Client: How does a small helical binder grip a surface where aromatic and aliphatic side chains lie among acids and arginines? The target is a probable addiction module antidote protein from Gammaproteobacteria.

Target sequence: MVEESVTFSRYDTADYLRDERDIQAYLEAALEDGDPAMIALALGNIARARNISQLARETHMSREGVYKALSGRGNPSFATIAKLASALGYRITLEQKQT

Starting minibinder: SLEGMTREELIDLYELQEDPGQLARRQFPRRIAQATGDLEEAKKVSGEAEAAARANLNDIIARERDADRKVRESKQQILDVLNQ

Structure prediction before any mutation:
């Protein structure tokens, strides 16, 4: 018994983050936007480009918890975003604007 | 596969392709600007440096075009299933 299936050509941002220069440019663009949901989504894409299982271990979260927090559809707490960013090697800072 | 998804799930998936695609595309202008500046500096150094910088710029542009194509193809495949 053989089922014919439709081949889906899924777009995945992680496929276009080949090295840390790509990742840095991507993260900077997400931070310029400033929307917390888009920042969480960007961190999720970076995690998939690197290794989601390692991120879950480092943050002491379940894999499901990491996926949910980084889906772009949730409302993760700032504490959760800070923990995930730190595990990805980032430090969150605030800069005062000149205007 | 797409065939195991409800209509509501397919609509959600479609919207997911649009949002990540727009955000991901923002990195390419930054990388293109960086590579263009690198090319201008390489022209001041040597022909070998210029050729390498131009190849890098062309690679980034090609990757942007591939990402745009993939997003369009993914969205069309979802629409094809929804319209069955």
């Amino acid at each position: 018994m053989v089922e014919e299936s439709v081949t889906f050509s899924r777009y995945d941002t992680a496929d276009y983050l080949r090295d840390e220069r790509d990742i840095q440019a991507y993260l900077e663009a997400a931070l310029e936007d400033g929307d917390p949901a888009m920042i969480a989504l960007a961190l999720g894409n970076i995690a998939r480009a690197r290794n989601i299982s390692q991120l879950a271990r480092e943050t002491h979260m379940s894999r499901e918890g990491v996926y949910k927090a980084l889906s772009g559809r949730g409302n993760p707490s700032f504490a959760t975003i800070a923990k995930l960013a730190s595990a990805l090697g980032y430090r969150i800072t605030l800069e005062q604007k000149q205007t | 596969s797409l065939e195991g998804m409800t209509r509501e799930e397919l609509i959600d998936l479609y919207e997911l392709q649009e949002d990540p695609g727009q955000l991901a595309r923002r990195q390419f202008p930054r990388r293109i600007a960086q590579a263009t500046g690198d090319l201008e500096e390489a022209k001041k150094v040597s022909g070998e440096a210029e050729a390498a910088a131009r190849a890098n710029l062309n690679d980034i542009i090609a990757r942007e075009r591939d990402a745009d194509r993939k997003v369009r193809e993914s969205k069309q495949q979802i629409l094809d299933v929804l319209n069955q």

Consultant: It has to cover the greasy groups while leaving the polar ones with partners or water. Every structure and binding change here comes from prediction, with nothing measured. Each mutant is compared with the parent, the best design so far.

Client: What do the binder mutations E3Y and E73N do?

Consultant: Predicted binding is essentially unchanged, so the parent stays. Glu3 in the opening loop and Glu73 in helix 2 only graze the target, and neither replacement finds a lasting contact.

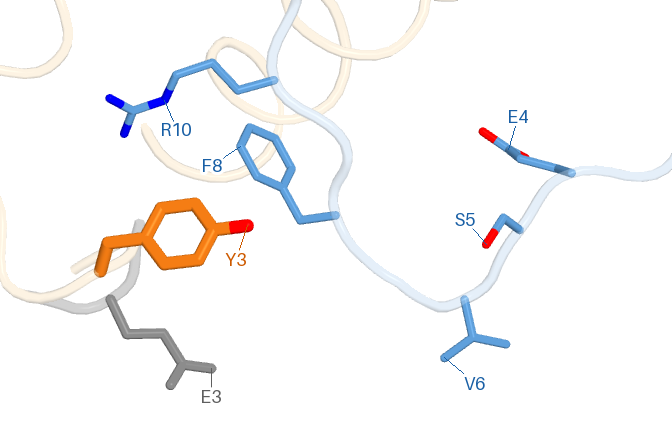
E3Y near target Glu4, Ser5 and Val6, with the old side chain gray, the new one orange and target residues blue. Here and below, any dashes link polar atoms that lie close in one sampled model; only those that persist from model to model count as bonds in the text.

Client: And Q27M with A33K?

Consultant: The pair is predicted to strengthen binding and becomes the parent. In helix 1, Gln27 hydrogen-bonds to the target's Tyr16 backbone and lies against its Ala25 and Tyr26. Methionine gives up the bond, keeps that packing and reaches target Asp22. A flexible nonpolar chain plausibly suits this patch. Position 33 makes no steady contact either way, but the two effects cannot be separated.

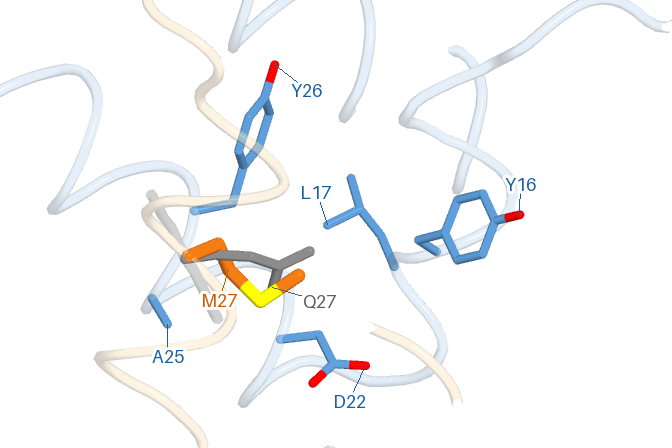
Q27M beside target Tyr16, Asp22, Ala25 and Tyr26.

Client: What about D12Q and M27N?

Consultant: Predicted affinity falls sharply, and the model can no longer place the binder reliably. Binder Asp12 has no stable target contact in the parent, so I suspect the short, polar asparagine cannot replace Met27's packing, though D12Q may contribute.

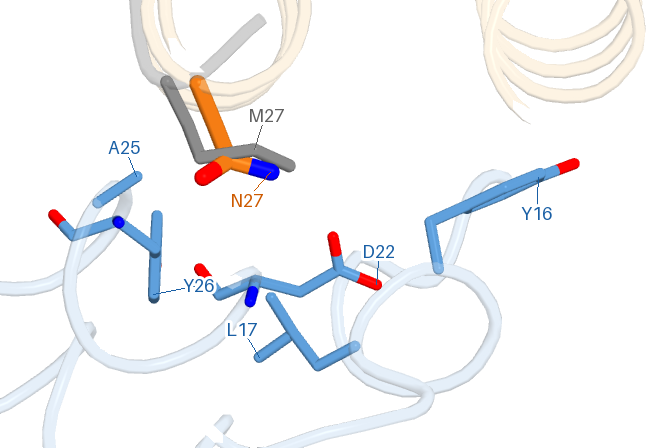
M27N with target Asp22, Ala25 and Tyr26.

Client: E15K and D19Y?

Consultant: Predicted affinity holds level, and neither is kept. Both sit in helix 1. Position 15 stays clear of the target, while Tyr19 rests on target Met38, a contact the aspartate lacks, without evident benefit.

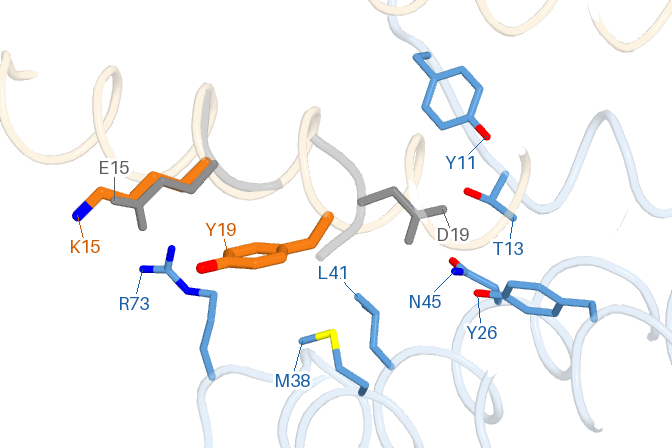
D19Y and E15K, shown with target Met38 and Leu41.

Client: How does P20E fare?

Consultant: It is predicted to boost binding greatly, making a new parent. Pro20, in helix 1, packs against target Met38 and Leu41. Glutamate keeps Leu41, adds the target's Tyr11, hydrogen-bonds to its Thr13 side chain and backbone and to Asn45, and forms a salt bridge with its Arg10. Satisfying these polar groups probably outweighs the nearby negative charge of target Asp12.

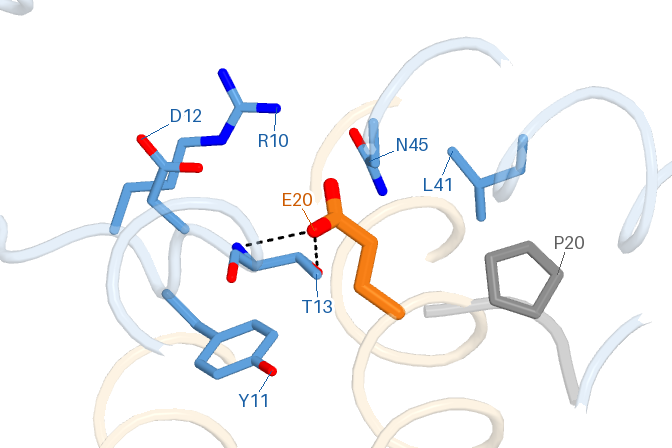
P20E among target Arg10, Tyr11, Thr13 and Asn45, with the old binder overlaid on the new pose.

Client: Q22K with K70Q?

Consultant: Predicted binding is about the same, so the parent stands. Lys22 in helix 1 turns a glancing touch on target Met38 into packing. In helix 2, Gln70 lies against target Tyr11 as the lysine does and adds a hydrogen bond to target Tyr16.

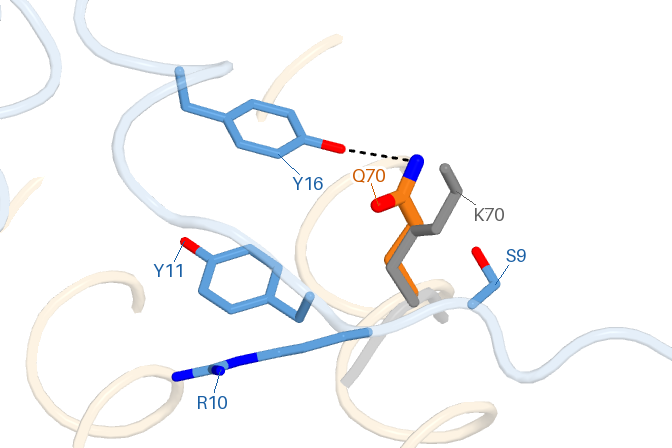
K70Q beside target Tyr11 and Tyr16.

Client: E20H and G21A?

Consultant: These are predicted to weaken binding and are dropped. His20 retains the packing and the bond to target Asn45, but loses the target's Thr13 and Arg10. Position 21 only brushes target Tyr11 either way, so the missing carboxylate is the likelier cause.

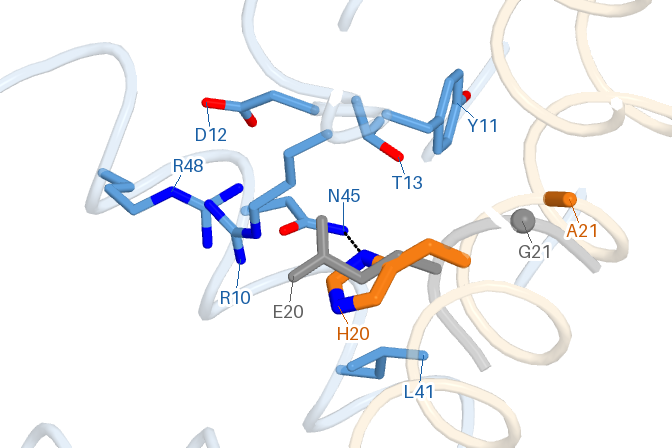
E20H and G21A near target Arg10, Tyr11, Thr13 and Asn45.

Client: What happens with L23V, F28M, A67L and K70I together?

Consultant: Predicted affinity falls, so none is kept. In helix 1, Val23 preserves leucine's contacts with target Tyr26, Ala30 and Met38, but Met28 nearly lets go of target Tyr16, which Phe28 covers. In helix 2, Leu67 adds target Tyr11 and Ile70 stays against it. Losing the aromatic ring may matter, although binder Glu20 also sheds two polar links.

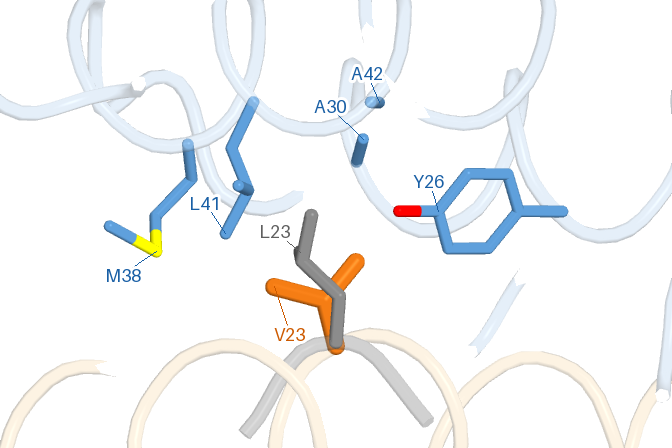
L23V facing target Tyr26, Ala30 and Met38.

Client: And K70Q alone?

Consultant: It leaves predicted binding much as it is, and is set aside. Glutamine again packs on target Tyr11, this time without the Tyr16 bond. The lysine's charge seems dispensable.

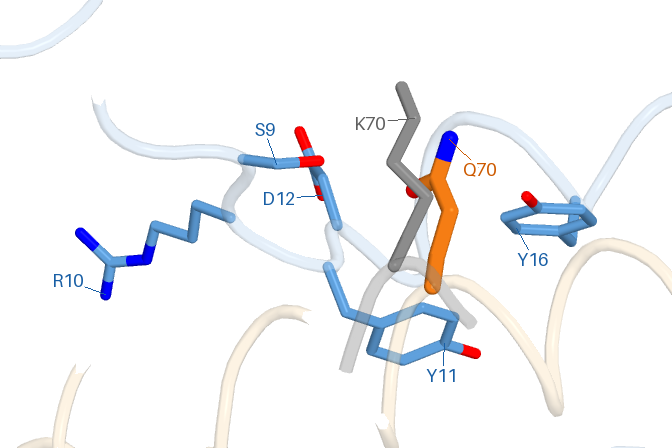
K70Q with target Tyr11 and Tyr16.

Client: L2I, M27F, R30Y and S74I?

Consultant: The set is predicted to diminish binding and is discarded. Ile2 stays on target Phe8, Ile74 in helix 2 joins it, and Phe27 extends to target Leu17 and Asp22. However, Tyr30 in helix 1 forfeits arginine's salt bridges to target Glu28 and Glu32, and binder Leu13 slips off Phe8. Extra bulk may disturb the fit, but no single mutation can be blamed.

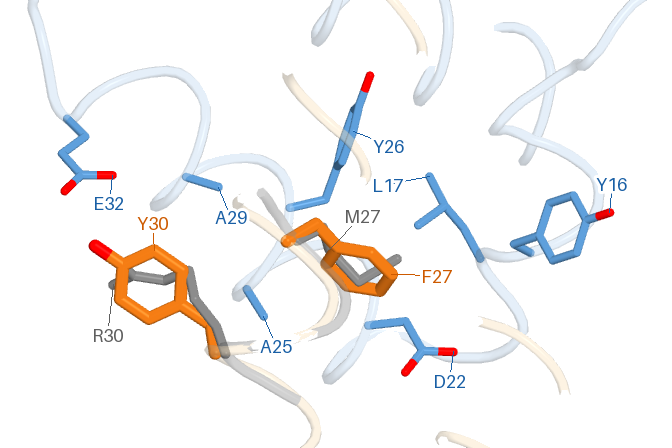
M27F and R30Y near target Leu17, Ala25, Tyr26 and Glu32.

Client: D19W with L23V?

Consultant: Predicted affinity hardly moves, and the parent remains. Trp19 spreads over target Ala30, Met38 and Leu41 and hydrogen-bonds to Asp33, while Val23 trades target Met38 for Ala29. Binder Glu20 loses its links to the target's Arg10 and Thr13 backbone, so gains and losses may cancel.

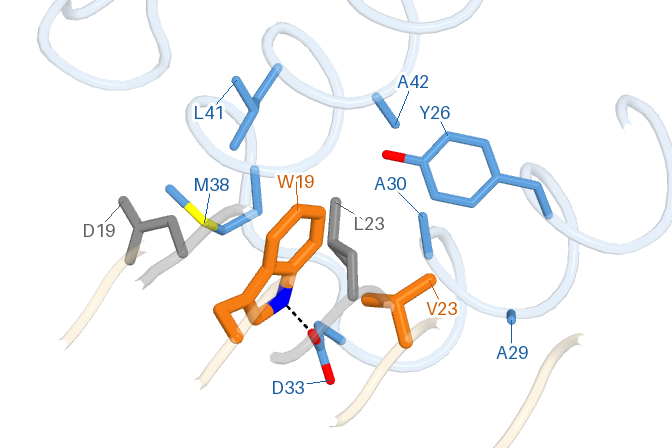
L23V and D19W against target Ala30, Asp33, Met38 and Leu41.

Client: Q17N and E20R?

Consultant: Predicted binding is much weaker, and both are dropped. In helix 1, the shorter Asn17 loses glutamine's hydrogen bond to the target's Tyr11 backbone. Arg20 makes none of glutamate's polar contacts and brings positive charge close to target Arg48.

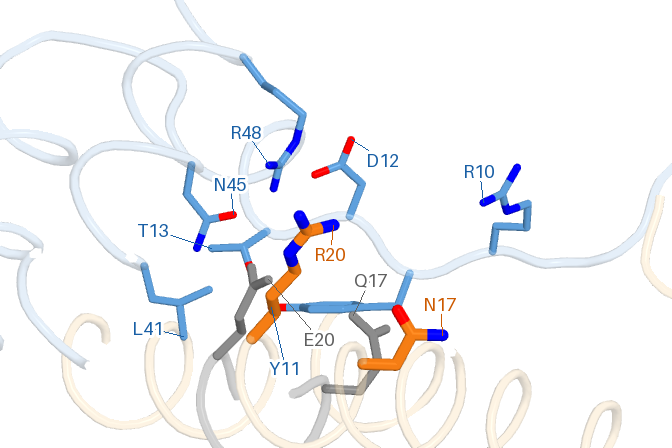
E20R and Q17N with target Tyr11, Thr13, Asn45 and Arg48.

Client: What about E20R by itself?

Consultant: Predicted affinity again falls steeply, so this mutation suffices and Glu20 stays. Arginine bonds to the target's Tyr11 backbone, which binder Gln17 releases, and abandons target Arg10, Thr13 and Asn45. This site appears to favor a hydrogen-bond acceptor over a long cationic donor.

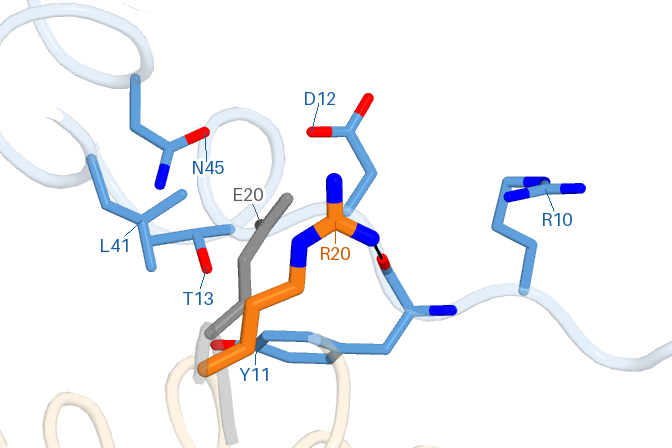
E20R among target Arg10, Tyr11, Thr13 and Asn45.

Client: R30I?

Consultant: Predicted binding is comparable, and the parent is retained. Isoleucine loses both salt bridges but packs along target Ala25, Glu28 and Ala29. Either those bridges are worth little, as exposed ones often are, or the packing compensates.

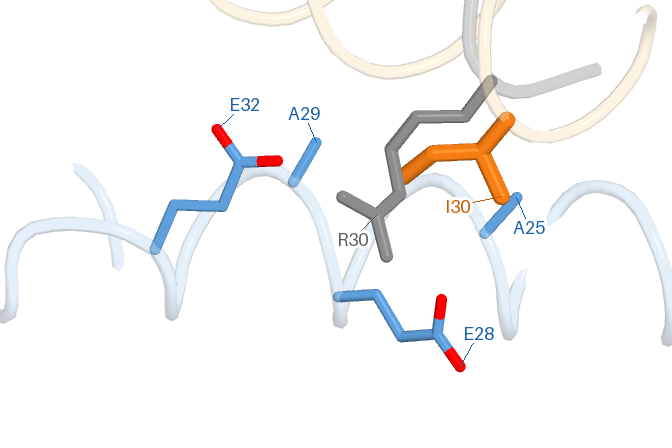
R30I over target Ala25, Glu28, Ala29 and Glu32.

Client: L13E, L23F, D66N and V71F?

Consultant: Together they are predicted to weaken binding, so none carries forward. Glu13 in helix 1 stays on target Phe8 and pairs with target Arg10, which binder Glu20 loses. Phe23 adds target Ala29 and Asp33. In helix 2, Phe71 remains on target Tyr11, while Asn66 loses aspartate's hydrogen bond to target Tyr16. That lost bond, or a charge against Phe8, could explain the decline.

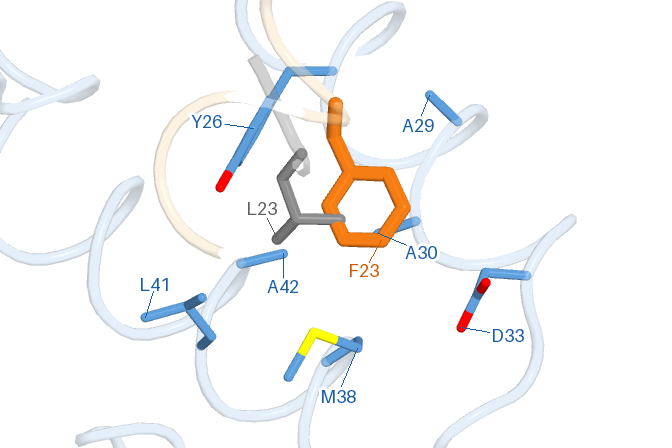
L23F beside target Tyr26, Ala29, Ala30, Asp33 and Met38.

Client: P29A, R30K, E64A and K70Q?

Consultant: Predicted binding is stronger, and this mutant becomes the parent. Lys30 keeps the salt bridge to target Glu32, loses the one to Glu28 and adds packing on Ala25. Gln70 stays on target Tyr11, and binder positions 29 and 64 have no steady contacts. Binder Glu20 even loses the target's Arg10 and Thr13 backbone, so contacts do not explain the gain. Replacing proline with alanine might steady helix 1, but that is conjecture.

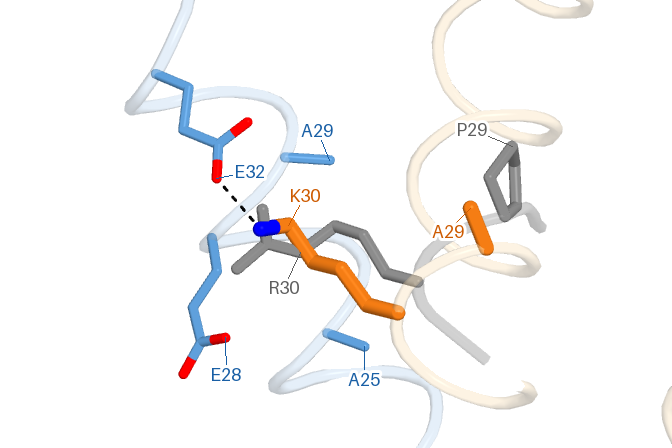
R30K and P29A near target Ala25, Glu28, Ala29 and Glu32.

Client: And D19L?

Consultant: Predicted affinity stays about level, so it is not adopted. Leucine adds target Leu41 to the aspartate's contact with Met38, and binder Arg26 regains a salt bridge to target Asp33, with no clear payoff.

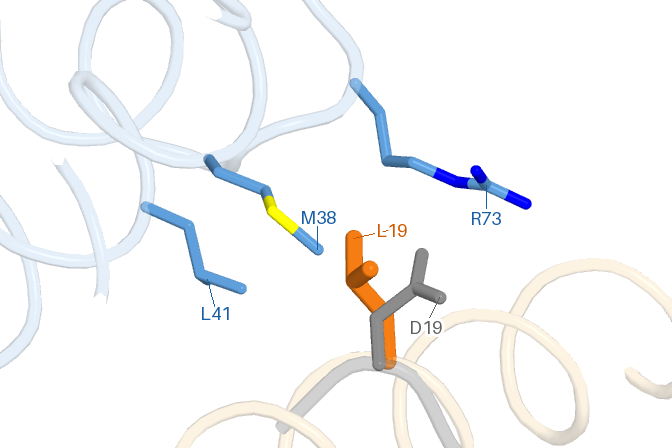
D19L next to target Met38 and Leu41.

Client: Which design is best overall?

Consultant: The one carrying P20E, Q27M, P29A, R30K, A33K, E64A and K70Q. Its modelled interface is confident, and its predicted binding is far stronger than the starting design's.

Final sequence: SLEGMTREELIDLYELQEDEGQLARRMFAKRIKQATGDLEEAKKVSGEAEAAARANLNDIIARARDADRQVRESKQQILDVLNQ

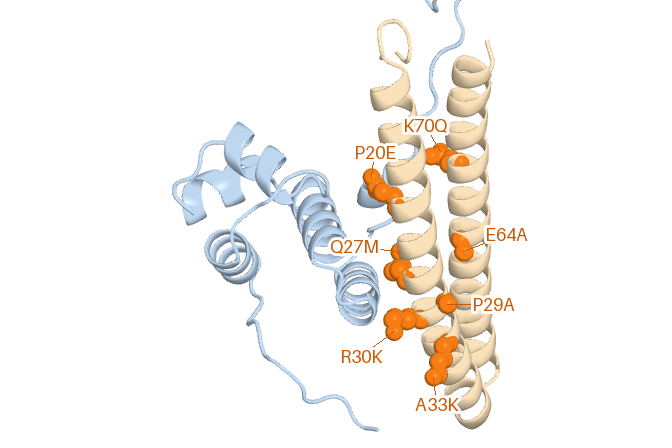
The whole final complex, with the target pale blue, the binder pale orange and side chains that differ from the start as orange spheres.

Client: So what does this target want from a binder?

Consultant: Most clearly, the predictions favor glutamate at position 20, hydrogen-bonding to target Thr13 and Asn45. Its salt bridge to Arg10 appears optional. They also favor a nonpolar helix face, with Met27 and Leu23 covering target Ala25, Tyr26, Ala30 and Met38, though evidence there comes from combined mutations.

The best design also keeps contacts never varied alone. Binder Leu2, Leu13 and Ile78 surround target Phe8, Gln17 and Val71 hold target Tyr11, and Phe28 and Asp66 hold target Tyr16. Binder Arg31 and Arg63 pair with target Asp22, and Asp59 with target Arg18.

Binder positions 19, 30 and 70 tolerate several side chains, and extra bulk at 19 brings no predicted gain. The predictions argue against arginine at 20 and, less directly, against histidine there, a short polar residue at 27, or giving up the ring and hydrogen bond that meet target Tyr16.